# Mutating a nanobody against a BrnT family toxin

The target is a BrnT family toxin from Thiorhodovibrio frisius: MALNFEWDETKASSNRAKHGIDFDEAVTVFTDALAITIADPSHSREEARFIDVGLSVRCRLLVVVYTERGDNIRVISCRKATSAERKEYERAT

The starting nanobody, numbered sequentially rather than by an antibody scheme, is: QVQLVESGGGSVQAGGSLRLSCAASGSLSSLNAVGWFRQAPGKEREGVAALGISPGRRYYANSVKGRFTVSLDNAKNTVYLQMNSLKPEDTALYYCAADTSHERPGISPEKFDYWGQGTQVTVSA

All structures and effects here are computed rather than measured, with each effect reflecting how a structure prediction rates the interface.

## Arg104 to Gly

Mutating the binder's Arg104 to Gly, in CDR3, ranks far lower than the start, which remains the working design. Arginine lies against target Leu3, hydrogen-bonds to Tyr66 and forms a salt bridge with Glu68. Glycine, lacking a side chain, keeps none of these contacts.

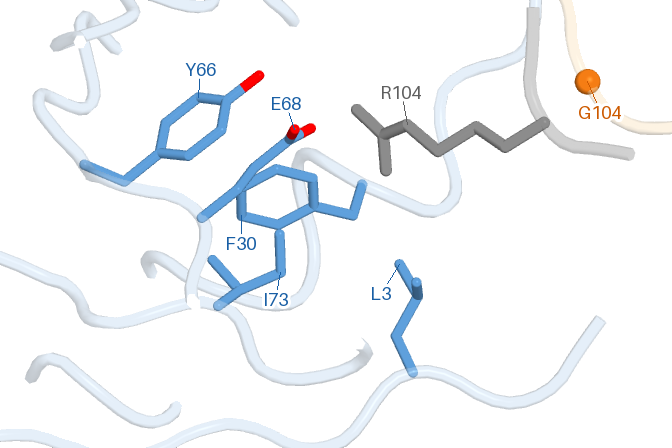
Arg104 to Gly, with the old side chain gray, the new residue orange, and target residues including Leu3, Tyr66 and Glu68 blue. Dashes in these pictures mark polar contacts in a single prediction; a bond that most other predictions lack is treated as absent in the text.

## Arg57 to Tyr

In CDR2, Arg57 to Tyr scores far below the working design. Arginine hydrogen-bonds to target Thr37 and the backbone of Asp32 and Ala33, and pairs with Asp52. The neutral, rigid tyrosine only grazes target residues 33 to 35. The binder shifts, and its Arg104 loses its polar contacts.

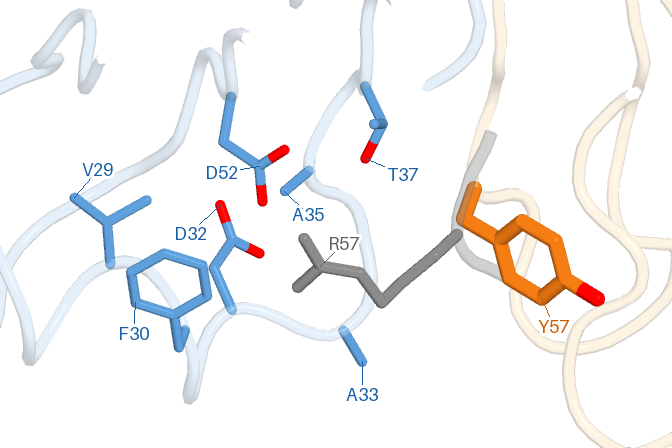
Arg57 to Tyr beside target Asp32, Ala33, Thr37 and Asp52.

## Arg58 to Lys

The CDR2 mutant Arg58 to Lys is predicted to bind worse. Arginine rests on target Ile36 and Ala92 and hydrogen-bonds to the backbone of Leu34, Ala35, Thr37 and Tyr89. Lysine retains only the main-chain bond to Thr37, suggesting that charge alone cannot replace the branched guanidinium group.

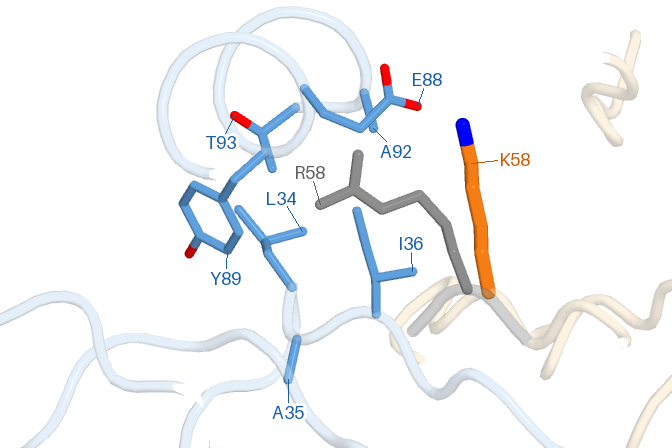
Arg58 to Lys near target Leu34, Ile36 and Tyr89.

## Arg57 to Trp

With Arg57 to Trp, the binder ranks far lower. No reliable pose emerges, so its contacts are unknown. A bulky indole plausibly suits the polar site around target Thr37 and Asp52 poorly.

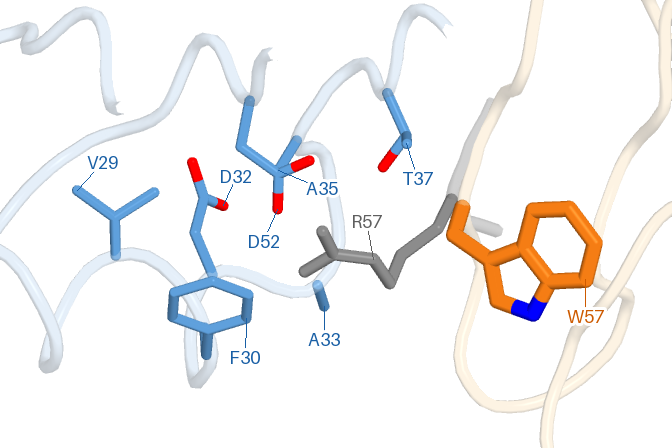
Arg57 to Trp, laid onto the working design's pose, near target Thr37 and Asp52.

## Arg104 to Met

Changing the binder's Arg104 to Met lowers its rank. Methionine is long and flexible but uncharged, so it cannot form the salt bridge to target Glu68, and it finds no lasting contact. A new hydrogen bond from framework Thr69 to target Arg91 apparently does not compensate.

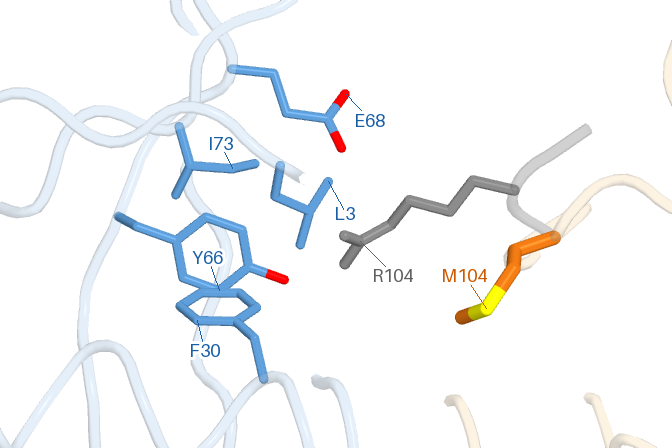
Arg104 to Met beside target Leu3, Tyr66 and Glu68.

## Arg57 to Asn

The Arg57 to Asn mutant scores below the working design. Asparagine preserves the bonds to the target backbone at Asp32 and Ala33 but loses Thr37 and Asp52, probably because it is short and neutral.

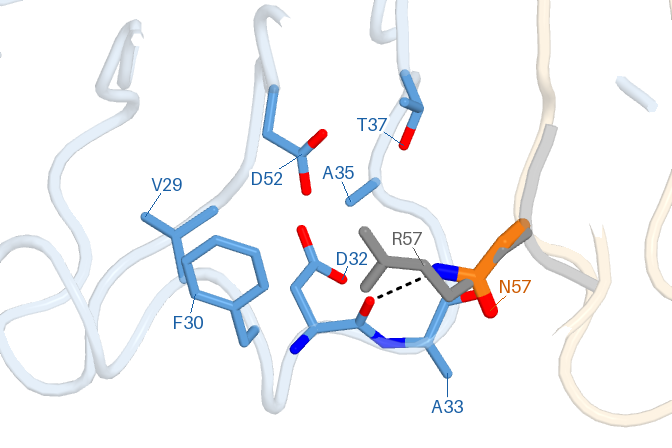
Arg57 to Asn among target Asp32, Ala33, Thr37 and Asp52.

## Arg57 to Lys

Arg57 to Lys ranks higher, and this mutant becomes the working design. Lysine keeps the hydrogen bond to target Thr37 and adds one to the backbone of Ala35, while giving up Asp32, Ala33 and Asp52. Binder Pro55 gains contact with target Leu34, although binder Arg58, Arg104 and Ile107 each lose an interaction. A slender cation may fit best here, but the contacts alone do not explain the gain.

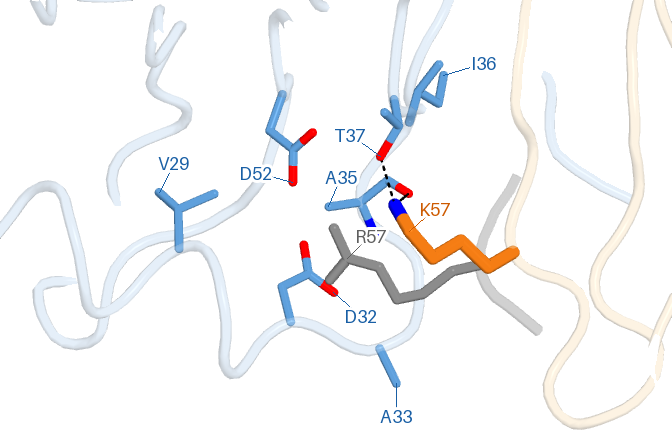
Arg57 to Lys beside target Ala35, Thr37 and Asp52.

## Gly56 to Asp

Gly56 to Asp, in CDR2, is predicted to bind far worse than the new working design. Glycine only brushes target Leu34, and aspartate adds little, while neighbouring binder Pro55 loses its contact with Leu34. The loop may need a backbone shape that glycine adopts most easily.

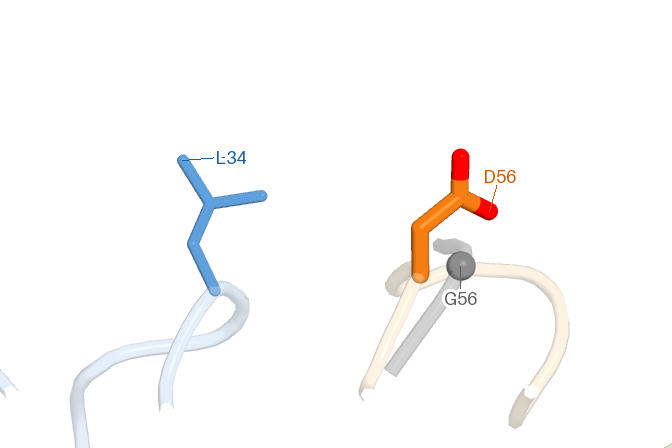
Gly56 to Asp next to target Leu34.

## Tyr59 to Gly

The CDR2 mutation Tyr59 to Gly ranks far lower. Tyrosine sits against target Thr37, whereas the mutant cannot be placed with confidence. Removing the side chain may both sacrifice that contact and loosen the binder strand that pairs with the target.

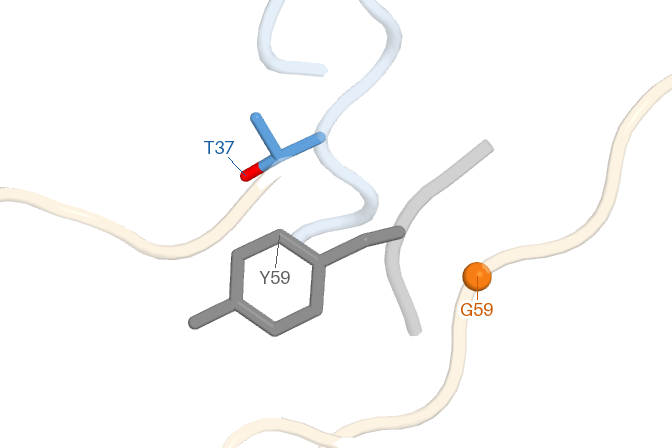
Tyr59 to Gly next to target Thr37.

## Pro55 to Ile

Pro55 to Ile, also in CDR2, scores below the working design. Both residues lie against target Ala33 and Leu34, so the contacts offer no explanation. Proline's ring may help hold the loop in shape.

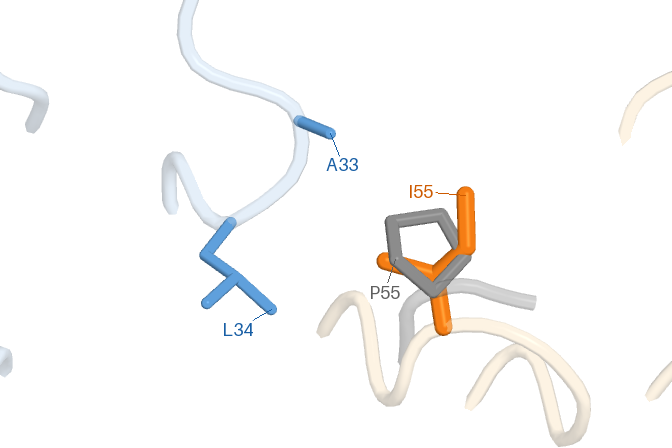
Pro55 to Ile beside target Ala33 and Leu34.

## Tyr59 to Trp

Predicted binding is far worse for Tyr59 to Trp. Tryptophan still touches target Thr37, but binder Pro55 loses target Leu34, and binder Lys57 loses its bond to Ala35. Other contacts form, leaving the cause unclear, though the larger ring may disturb the fit of CDR2.

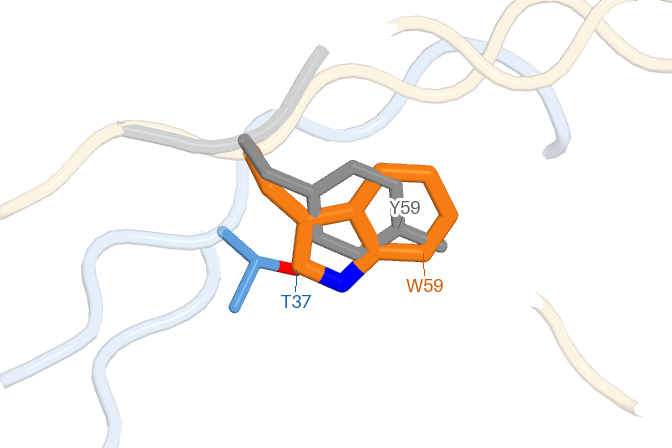
Tyr59 to Trp beside target Thr37.

## Arg58 to Pro

The Arg58 to Pro mutant ranks far lower and has no dependable pose. In the working design, arginine contacts target Ile36 and Tyr89 and pairs its backbone with Thr37. Proline lacks both the reach and an amide hydrogen, and probably distorts the strand.

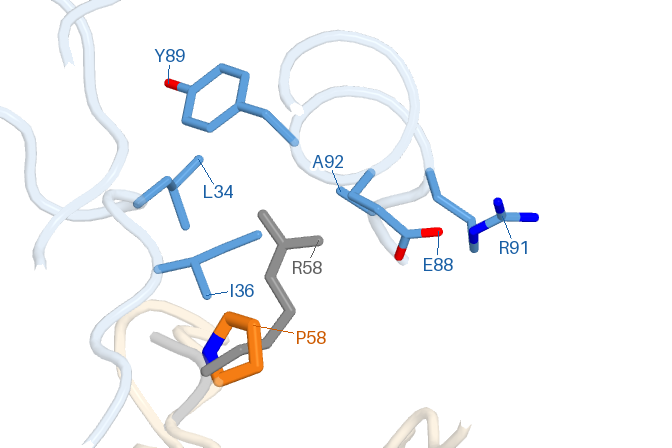
Arg58 to Pro, laid onto the working design's pose, near target Ile36 and Tyr89.

## Gly56 to Val

Gly56 to Val puts the binder far below the working design. Valine merely skims target Ala33, the pose moves, and binder Pro55 leaves both Ala33 and Leu34. As with aspartate, a side chain here seems to interfere with the loop's conformation.

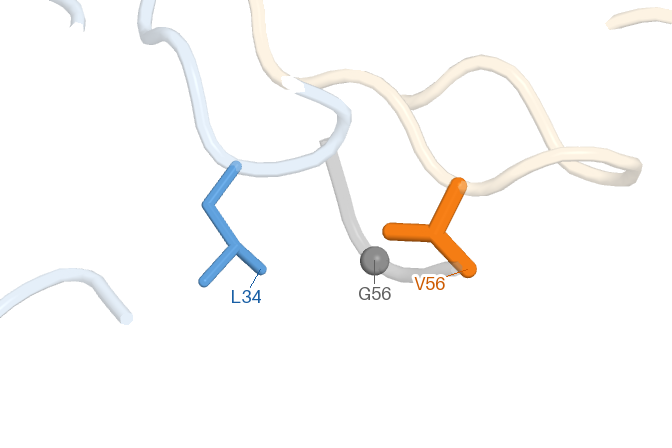
Gly56 to Val next to target Leu34.

## Arg58 to Leu

The binder is predicted to bind far worse with Arg58 to Leu. The main-chain bond to target Thr37 survives, but the Ile36 and Tyr89 contacts disappear and the binder shifts. Leucine presumably lacks the length and side-chain hydrogen-bond donors this site needs.

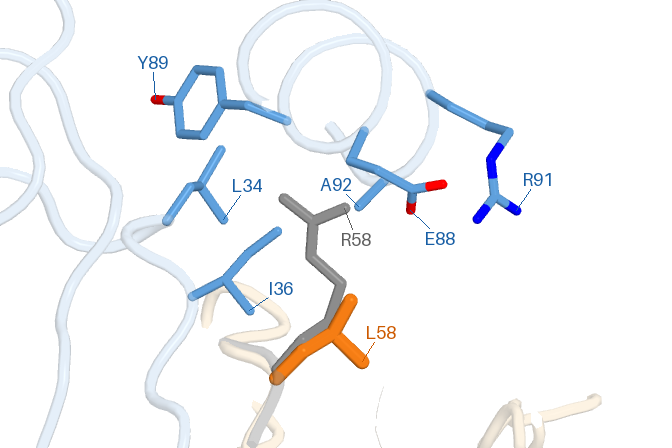
Arg58 to Leu near target Ile36, Glu88 and Tyr89.

## Arg104 to Leu

Arg104 to Leu scores far below the working design, in which arginine's remaining contact is the salt bridge to target Glu68. Leucine makes no persistent contact, consistent with a site that favors positive charge over hydrophobic bulk.

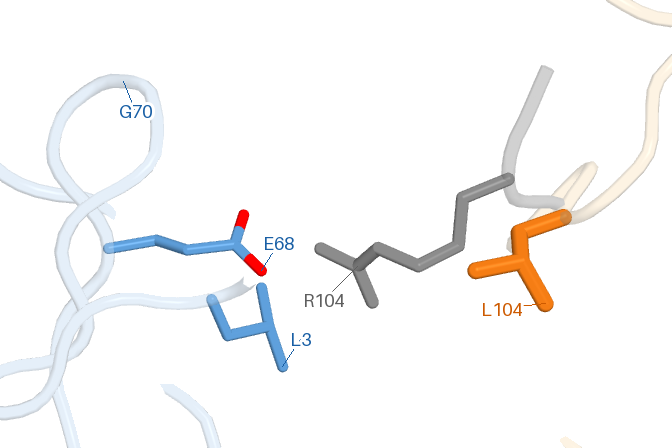
Arg104 to Leu near target Leu3, Glu68 and Gly70.

## Tyr59 to Val

Tyr59 to Val is predicted to bind better, and it joins Lys57 in the working design. Valine rests on target Thr37 as tyrosine does, and the gains appear elsewhere: binder Tyr60 meets target Ile38, binder Ile107 meets Ala39, and binder Arg104 now forms its salt bridge with Asp52. A compact, beta-branched residue may support the strand while letting CDR3 settle against the target.

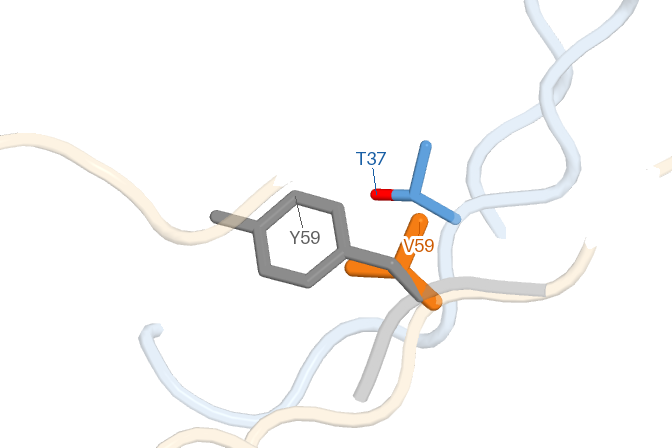
Tyr59 to Val beside target Thr37.

## Arg104 to Tyr

Against this updated working design, Arg104 to Tyr ranks far lower. The salt bridge to target Asp52 gives way to glancing contacts with Phe30, Thr37 and Asp52. An aromatic ring appears to be a poor substitute for the charge pair.

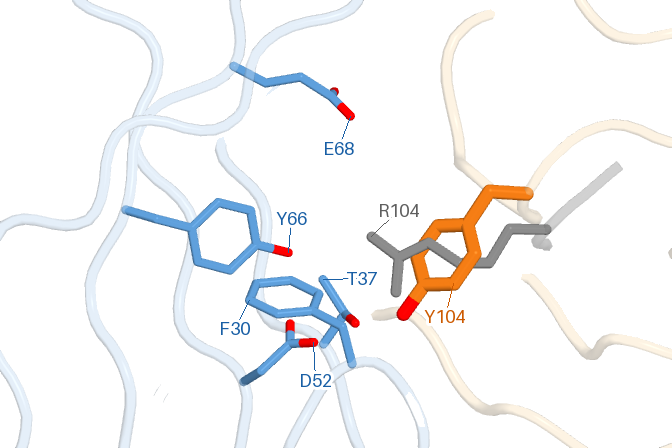
Arg104 to Tyr among target Phe30, Thr37 and Asp52.

## Arg58 to Gly

The Arg58 to Gly mutant scores far below the working design. Arginine now lies against target Ile36 and Thr93 and bonds to the backbone of Glu88 and Tyr89. Glycine keeps only the main-chain bond to Thr37. Binder Pro55 and Arg104 also lose contacts, suggesting that the side chain at 58 steadies the wider interface.

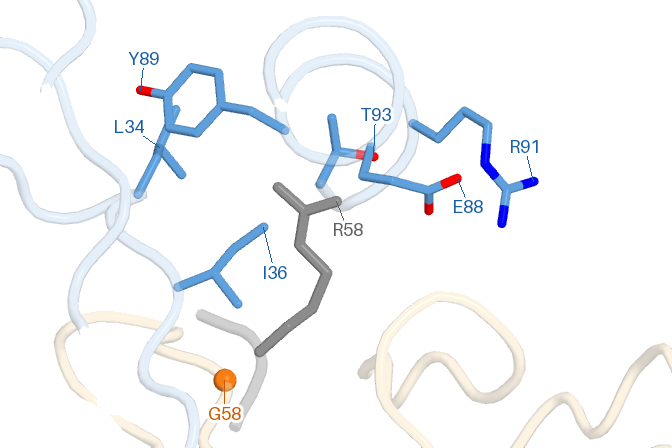
Arg58 to Gly near target Ile36, Glu88, Tyr89 and Thr93.

## Arg104 to Asp

Reversing a binder charge with Arg104 to Asp makes predicted binding far worse. The salt bridge disappears and no stable contact replaces it. Nearby target Asp52 and Glu68 probably repel the new carboxylate.

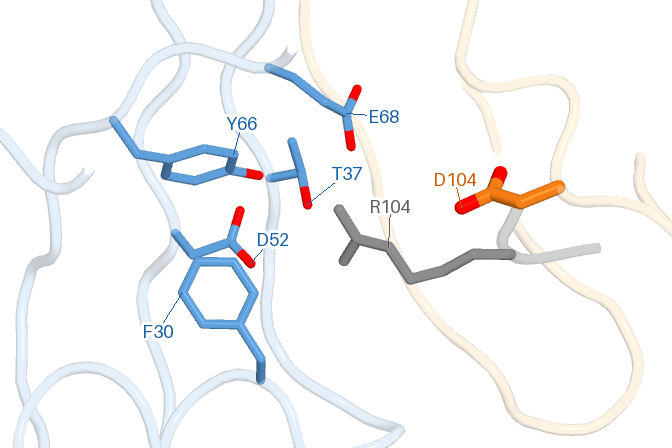
Arg104 to Asp near target Asp52, Tyr66 and Glu68.

## What the target wants from a binder

The best design overall carries Arg57 to Lys and Tyr59 to Val, ranks higher than the start, and has a confidently predicted interface: QVQLVESGGGSVQAGGSLRLSCAASGSLSSLNAVGWFRQAPGKEREGVAALGISPGKRVYANSVKGRFTVSLDNAKNTVYLQMNSLKPEDTALYYCAADTSHERPGISPEKFDYWGQGTQVTVSA

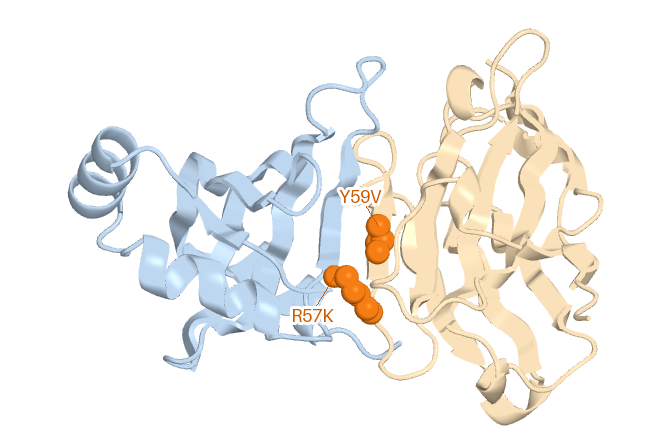
The final complex, with the target pale blue, the binder pale orange, and binder Lys57 and Val59 as orange spheres.

The predictions favor a binder that pairs its backbone with the target strand around Thr37 and Ala39, here through Arg58, Tyr60 and Asn62. Framework Tyr60, Asn62 and Lys65 also cover target Ile38, although no mutant tests them.

Within CDR2, the predictions favor arginine at 58, which reaches across target Ile36 to the backbone of Glu88 and Tyr89. Even lysine falls short there. Position 57 prefers a flexible cation, with lysine above arginine, while asparagine and especially aromatic rings rank lower. At 59, compact valine outranks tyrosine, and both glycine and tryptophan fare far worse. Pro55 and Gly56 are best retained, probably for the shape of the loop.

In CDR3, the predictions favor arginine at 104, paired with target Asp52 or Glu68. The neutral and acidic replacements tried there all rank lower and are best avoided.